The starting design is an 82-residue minibinder modeled against a bacterial ribonuclease P protein component. It lays its first strand along the edge of a target sheet, with two helices touching nearby.

Target: MKSAPRPDRILPSRESYAFPKSLRLLKRAEFVNLKSSRRRFHTDHFILVFKSNELGTQRLGLSVSKRTGSAVRRNRMKRLLRECFRLHRPEFPAGCDTLIIGKRFEPCINLRLVEQEIESIIVSAQ

Starting design: MAEGLSKKEFGRLLKEILAEFLGDALPPNSEHTFIKDGKKSRQSFSYDENGEAVFPPDFDFDFVYEFMKDNFPDKMEELRRQ

This is the structural model for those sequences.
């Protein structure tokens, strides 16, 4: 006779690391609306704005234009920012859209640097 | 004034830099928190009907100017040559 599988081993850990598309800003109008926000936070590499939404969920928008660097550099910055958001999602303002604007790329940018700058903004926003 | 700039010249410089990342239309009143090396500076200013920046008396021009120089060196050099 075989034991039933344990349900809790199937679900929570895999889903907790996902960054689903429902948490991403995809529409151009949403980016424009966020850029007009009255409160802006500037660090060495990023500008952040926050705006309450009516969705009850946190969403992330990234604006990493060609002015930031090459396509390889822009994609690396996007990956670091998405990883930071995924790992630290509870610390971001609840019920808000967050727009992160990449100002420039430097070879020293890594996850720790991104985490430090983003957390400094989140603390200042409280 | 920072580096000999008038308030009008500083306001145009700041507007040009912000527009590059935030777009051409800013709300009439905005608050900017600048964070560098554990220091933070919260600066508010507005734009009048003509698009000219209006700075409150306690605006820290030197801090914001140095932040712009450190963070946008190529853009600052470009605008200085104009």
């Amino acid at each position: 006779m075989k034991s039933a599988p344990r349900p809790d081993r199937i679900l929570p850990s895999r889903e907790s690391y996902a960054f689903p598309k429902s948490l991403r800003l995809l529409k151009r109008a949403e980016f424009v609306n966020l850029k007009s926000s009255r409160r802006r936070f500037h660090t060495d590499h990023f500008i952040l704005v926050f705006k309450s939404n009516e969705l009850g969920t946190q969403r992330l928008g990234l604006s990493v234009s060609k002015r930031t660097g090459s396509a390889v550099r822009r994609n690396r910055m996007k990956r670091l920012l998405r990883e930071c958001f995924r790992l630290h999602r509870p610390e971001f303002p609840a019920g808000c859209d967050t727009l992160i604007i990449g100002k420039r790329f430097e070879p020293c940018i890594n996850l720790r640097l991104v985490e430090q700058e983003i957390e400094s903004i989140i603390v200042s926003a409280q | 004034m920072a580096e000999g700039l008038s308030k009008k010249e500083f306001g145009r410089l700041l507007k040009e830099i912000l527009a590059e990342f935030l777009g051409d239309a800013l709300p009439p009143n905005s608050e900017h928190t600048f964070i560098k090396d554990g220091k933070k500076s919260r600066q508010s200013f507005s734009y009048d009907e003509n698009g000219e920046a209006v700075f409150p008396p306690d605006f820290d021009f030197d801090f914001v100017y140095e932040f712009m120089k450190d963070n946008f060196p190529d853009k600052m050099e470009e605008l200085r040559r104009q």

Binder E31, T33 and I35 pair backbone to backbone with target R38, R40 and H42. From the binder's first helix, F21 rests against target I47, I101 and K103, and L22 against target R40. From its second, F67 covers target H42 and T43. Nothing here has been made or tested, so all structures and binding effects are predictions.

The first variant combines L22M, K36M and F72V, and the modeled complex suggests that it loosens binding. Binder M22 reaches beyond target R40 to I47 and I101, but M36 gives up a salt bridge with target D44, and V72 loses touch with target K103. Those losses may outweigh the gain, though no edit is isolated.

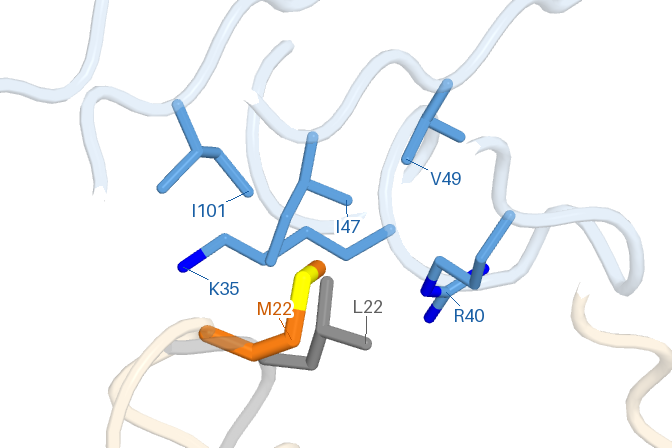
L22M near target K35, R40, I47, V49 and I101, with the old side chain gray, the new one orange and target residues blue. In every panel, a dashed line is a polar contact in that particular model; the text counts only contacts that most of the models share.

With K75R, predicted binding appears enhanced, and this becomes the working design. The lysine, in the binder's third helix, has no steady target contact, while the arginine sits near target R67. Like charges should repel, so the contacts do not explain the gain.

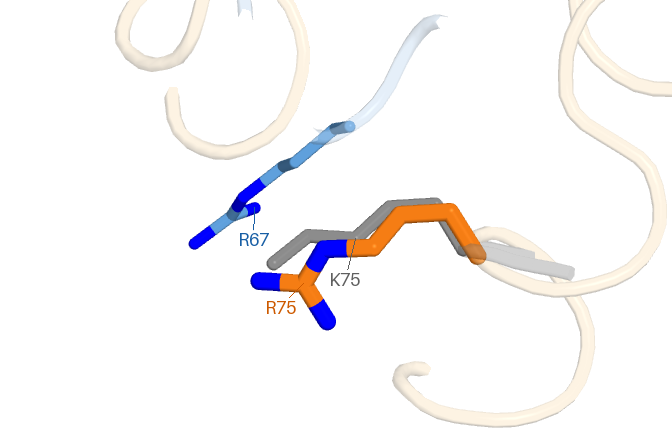
K75R beside target R67.

After L18I, L22F and F34L, computed binding is far worse than the working design's. Binder L18 and F34 originally border target H42, and L22 meets target R40. The variant has no reliable placement, so there are no new contacts to interpret.

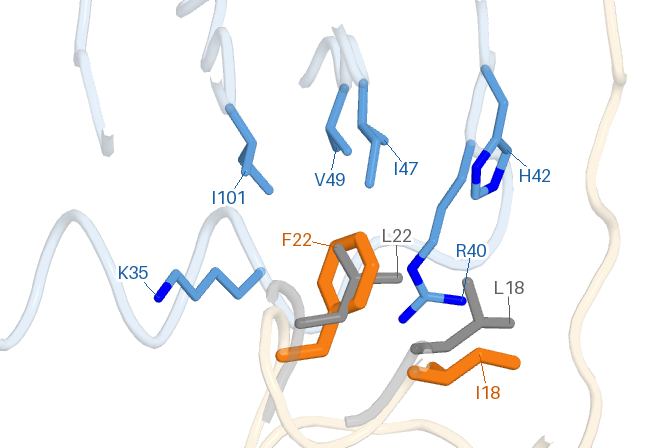
L22F and L18I near target K35, R40, H42, I47 and I101.

The model suggests that F21E leaves binding about the same. The ring's contacts with target I47, I101 and K103 give way to a salt bridge with target R67, while binder L22 picks up I47. These gains plausibly offset the loss. The working design keeps F21.

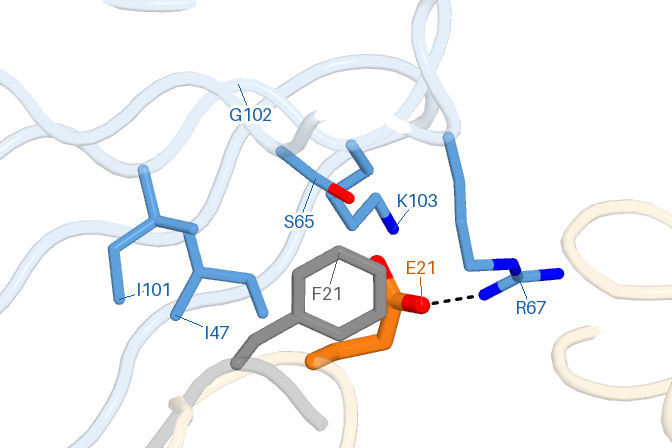
F21E near target I47, R67, I101 and K103.

With L22F alone, modeled binding appears essentially unaffected, and the edit is set aside. The ring extends from target R40 to K35, I47, V49 and I101, while binder P27 loses target S36. Broader contact brings no clear benefit here, but this edit by itself does not account for the earlier drop with L18I and F34L.

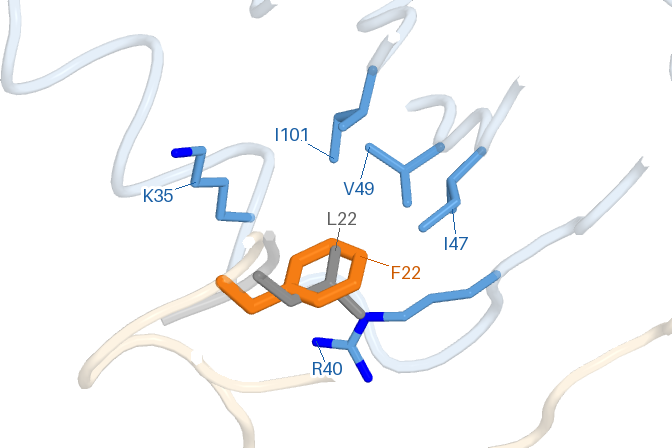
L22F among target K35, R40, I47, V49 and I101.

After E31D, predicted binding is on par with the working design, which keeps E31. The shorter acid retains the backbone hydrogen bonds to target R38 and R40 and still touches R39, but without the salt bridge. That bridge therefore seems dispensable.

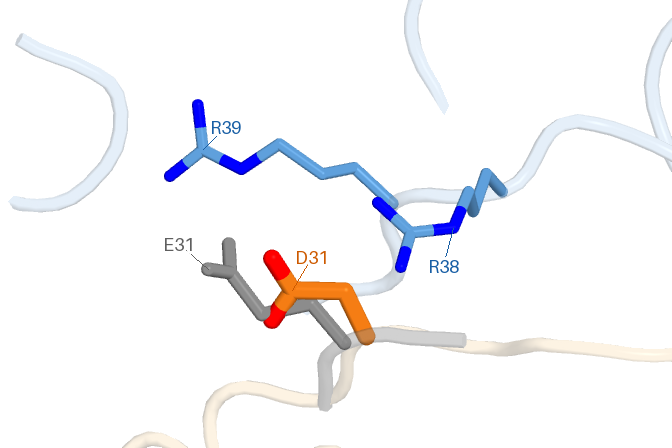
E31D beside target R38 and R39.

The modeled complex suggests that N29I tightens binding, and it joins K75R in the working design. Both side chains only graze target R38 from the binder's first strand. Elsewhere, binder L22 gains target I101 and binder S30 settles against target R40, so the benefit may be indirect.

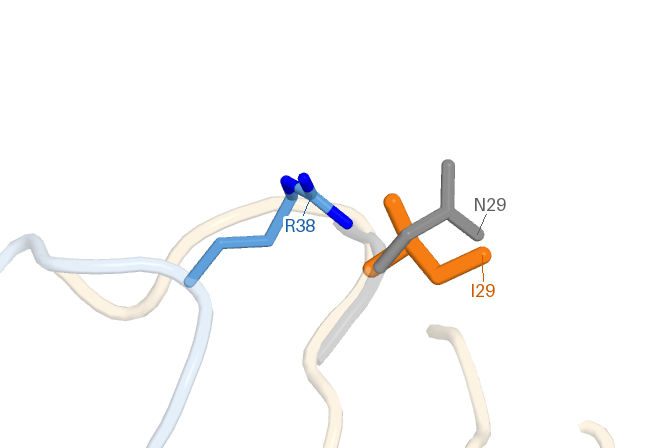
N29I beside target R38.

With F67I, computed binding appears sharply diminished. The phenylalanine covers target H42 and T43, whereas isoleucine holds no steady contact. Binder R42 also loses a hydrogen bond to the backbone of target S124. A shorter, branched side chain probably cannot replace the ring's reach and flat face.

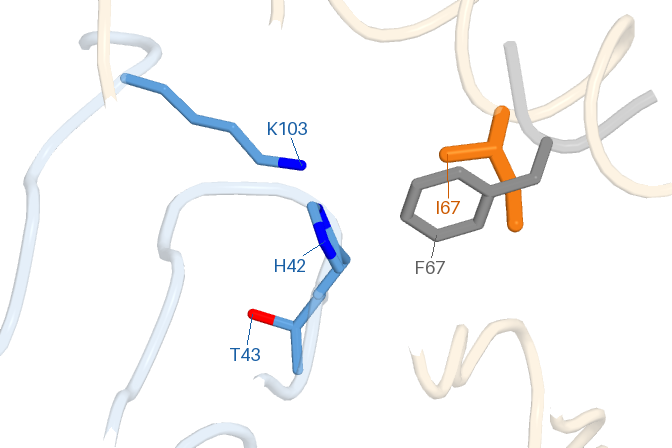
F67I near target H42, T43 and K103.

After F21D, predicted binding is much worse than the working design's. Aspartate still meets target I101 and K103 but loses I47, and binder N71 loses its hydrogen bond to K103. Unlike glutamate, it makes no bridge to target R67, so it may be too short to compensate for the missing ring.

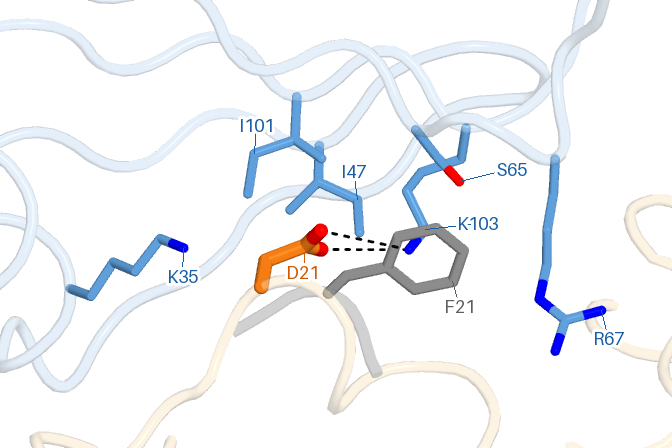
F21D near target I47, R67, I101 and K103.

The model suggests that P27E, E31A and F67L together greatly loosen binding. They remove the loop proline against target R38 and R40, the acid paired with target R39, and the ring over target H42. No dependable pose emerges. Losing F67 fits the F67I result, but the edits cannot be separated.

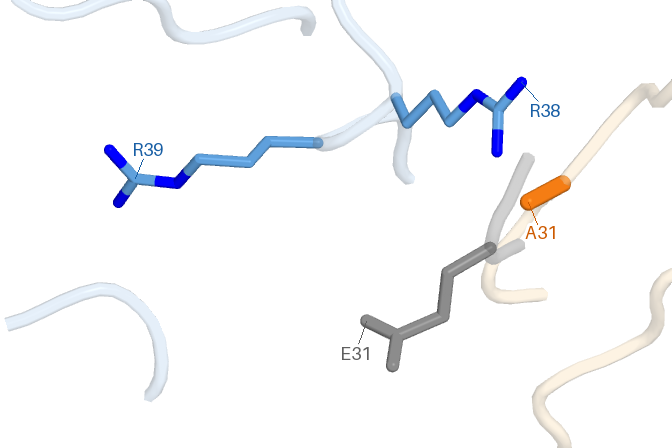
E31A beside target R38 and R39.

With D70L, modeled binding appears diminished. The aspartate, in the binder's second helix, takes part in a backbone hydrogen bond with target R104, while leucine makes no lasting contact. This edge of the interface may suit a polar residue better.

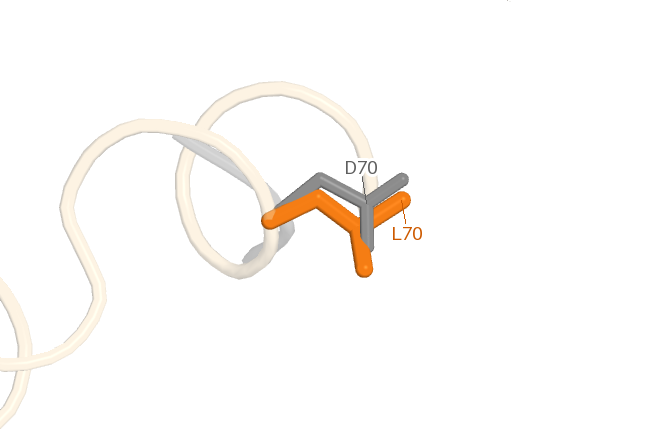
D70L, with no target residue close enough to be drawn.

After T33I, computed binding is worse than the working design's. Isoleucine preserves the backbone pairing with target R40 and H42 and the contact with F41, and adds R39. However, binder S30 loses target R40 and binder R42 loses its bond to target S124. The extra bulk may displace its neighbors.

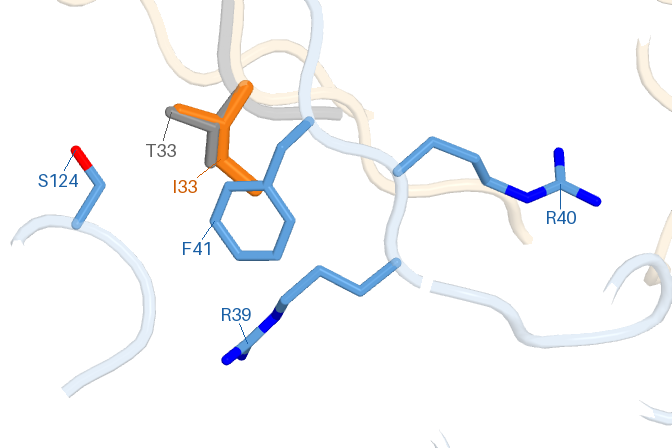
T33I near target R39, R40, F41 and S124.

The modeled complex suggests that F21K, S30E and V54I together loosen binding considerably. Binder K21 retains only target I47, and position 54 makes no steady contact before or after. Binder E30 forms a salt bridge with target R40, but binder E31 trades its R39 bridge for one with R38 and loses its backbone bonds to R38 and R40. New charge pairs apparently cannot make up for frayed strand pairing and a lost ring.

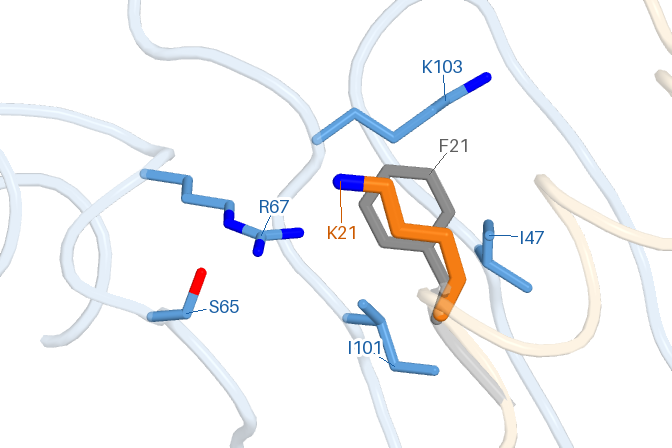
F21K near target I47, R67, I101 and K103.

With T33L, predicted binding appears greatly diminished. Leucine keeps the backbone pairing and target F41, and extends to target S124. As with isoleucine, binder S30 and R42 lose their holds on target R40 and S124. Both results suggest that this site prefers threonine's small size or its hydroxyl.

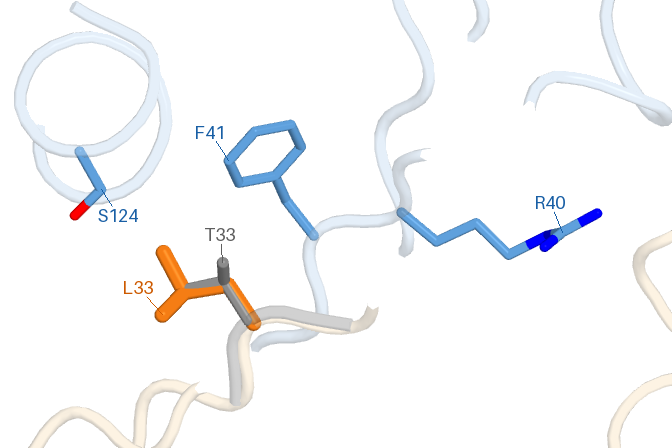
T33L near target R40, F41 and S124.

After E31D, H32Y and N71E, computed binding is far worse than the working design's, with no trustworthy pose. The original binder H32 lies against target R40 and hydrogen-bonds to H42, and binder N71 bonds to target K103. Since E31D alone is tolerated, suspicion falls on the other edits or the combination.

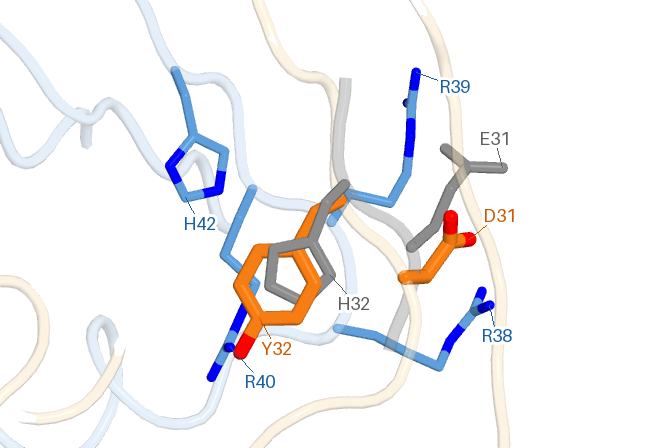
E31D and H32Y, laid onto the earlier design's pose, near target R38, R39, R40 and H42.

The model suggests that F67E loosens binding markedly. Glutamate, like isoleucine, keeps neither target H42 nor T43, and binder F21 also slips off target I47. Similar losses with a charged and a nonpolar replacement point to the aromatic ring itself as important.

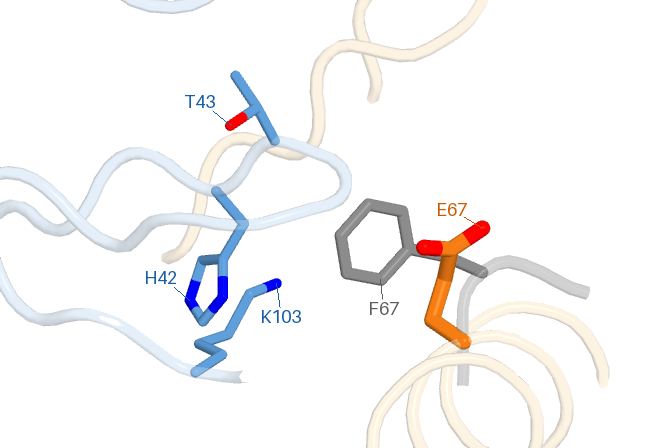
F67E near target H42, T43 and K103.

With F21K, I29K and R42E, modeled binding appears much diminished. Binder K21 only brushes the patch that the ring occupied, and K29, like I29, just skims target R38. Binder E42 removes a like-charge pairing with target R39 but also the hydrogen bond to target S124. Adding lysines near a basic surface may hurt, though individual effects are unresolved.

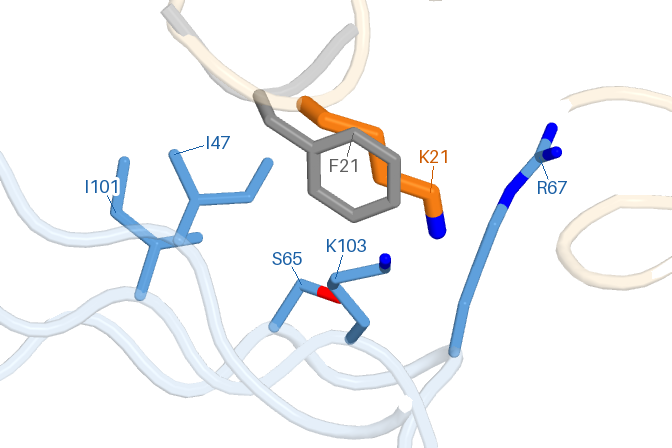
F21K near target I47, R67, I101 and K103.

After P27R, E31D and H32K, predicted binding is far below the working design's, and the placement is uncertain. Binder P27 and H32 normally flank target R40, with H32 also bonding to target H42. Positive charges in their place could be repelled by this arginine-rich edge.

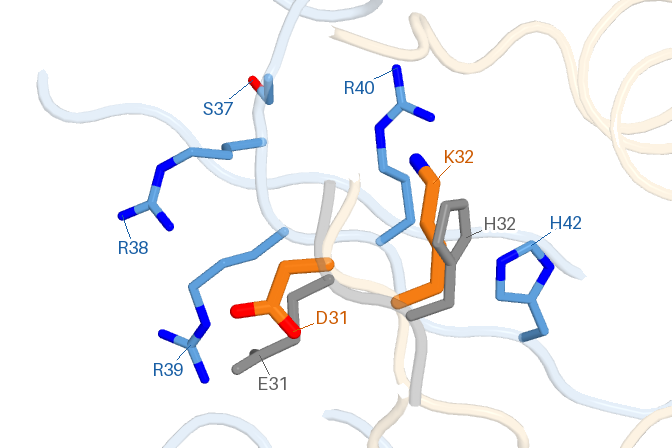
E31D and H32K, laid onto the earlier design's pose, near target R38, R39, R40 and H42.

The modeled complex suggests that L22F, L26Y and F72Y together tighten binding, and all are carried forward. Binder F22 adds target I47 and V49 to the leucine's K35, R40 and I101. Y72 keeps its contact with target K103 and adds a hydrogen bond, as its hydroxyl allows. Y26 has no steady contact where leucine grazed target R40, but binder F21 and A25 gain backbone hydrogen bonds with target K35 and R40, respectively. L22F alone was neutral on an earlier design, so no single edit can be credited.

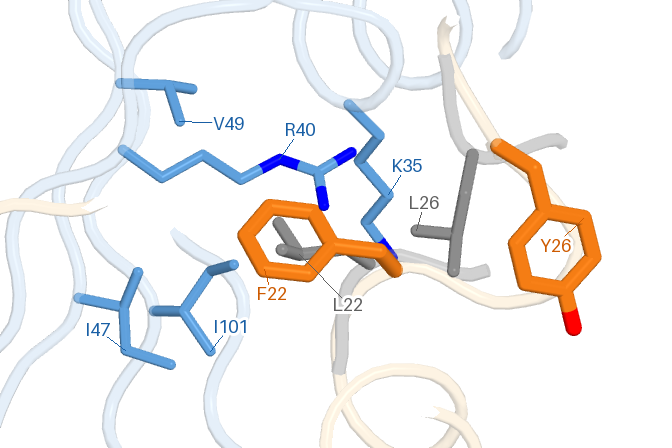
L22F and L26Y near target K35, R40, I47, V49 and I101.

This last variant is the best overall, carrying L22F, L26Y, N29I, F72Y and K75R. It has a confidently modeled interface and is predicted to bind far better than the start.

Final design: MAEGLSKKEFGRLLKEILAEFFGDAYPPISEHTFIKDGKKSRQSFSYDENGEAVFPPDFDFDFVYEFMKDNYPDRMEELRRQ

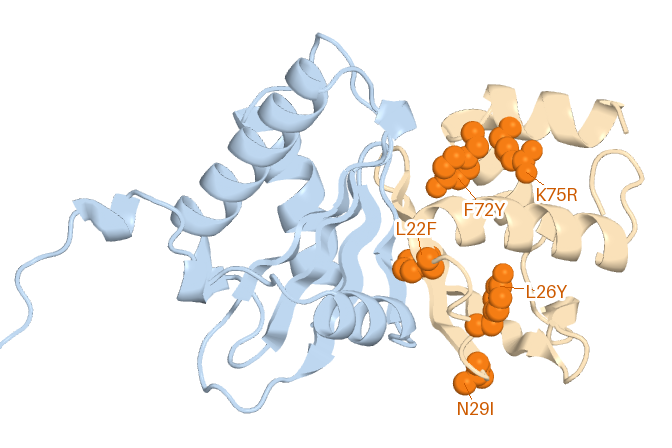
The final complex, with the target pale blue, the binder pale orange and side chains that differ from the start as orange spheres.

For this target, the predictions favor a binder strand whose positions 31, 33 and 35 pair with the backbone of target R38, R40 and H42. They favor threonine at binder 33 and an aromatic ring at 67, over target H42. Keeping binder H32 also looks prudent, though it changes only in combinations, and either acid serves at 31.

The patch around target I47, V49 and I101 suits phenylalanine at binder 21 and leucine or phenylalanine at 22. Glutamate at 21 is tolerated, apparently by reaching target R67. Near target K103 and R104, the favored design offers hydrogen-bonding groups through binder D70, N71 and Y72. Binder I29 and R75 also help in the model, for less evident reasons.

The predictions disfavor larger nonpolar residues at binder 33, aspartate at 21, leucine at 70 and removal of the ring at 67. Less certainly, they caution against adding positive charge at binder 21, 27, 29 or 32, and against trading backbone pairing for salt bridges.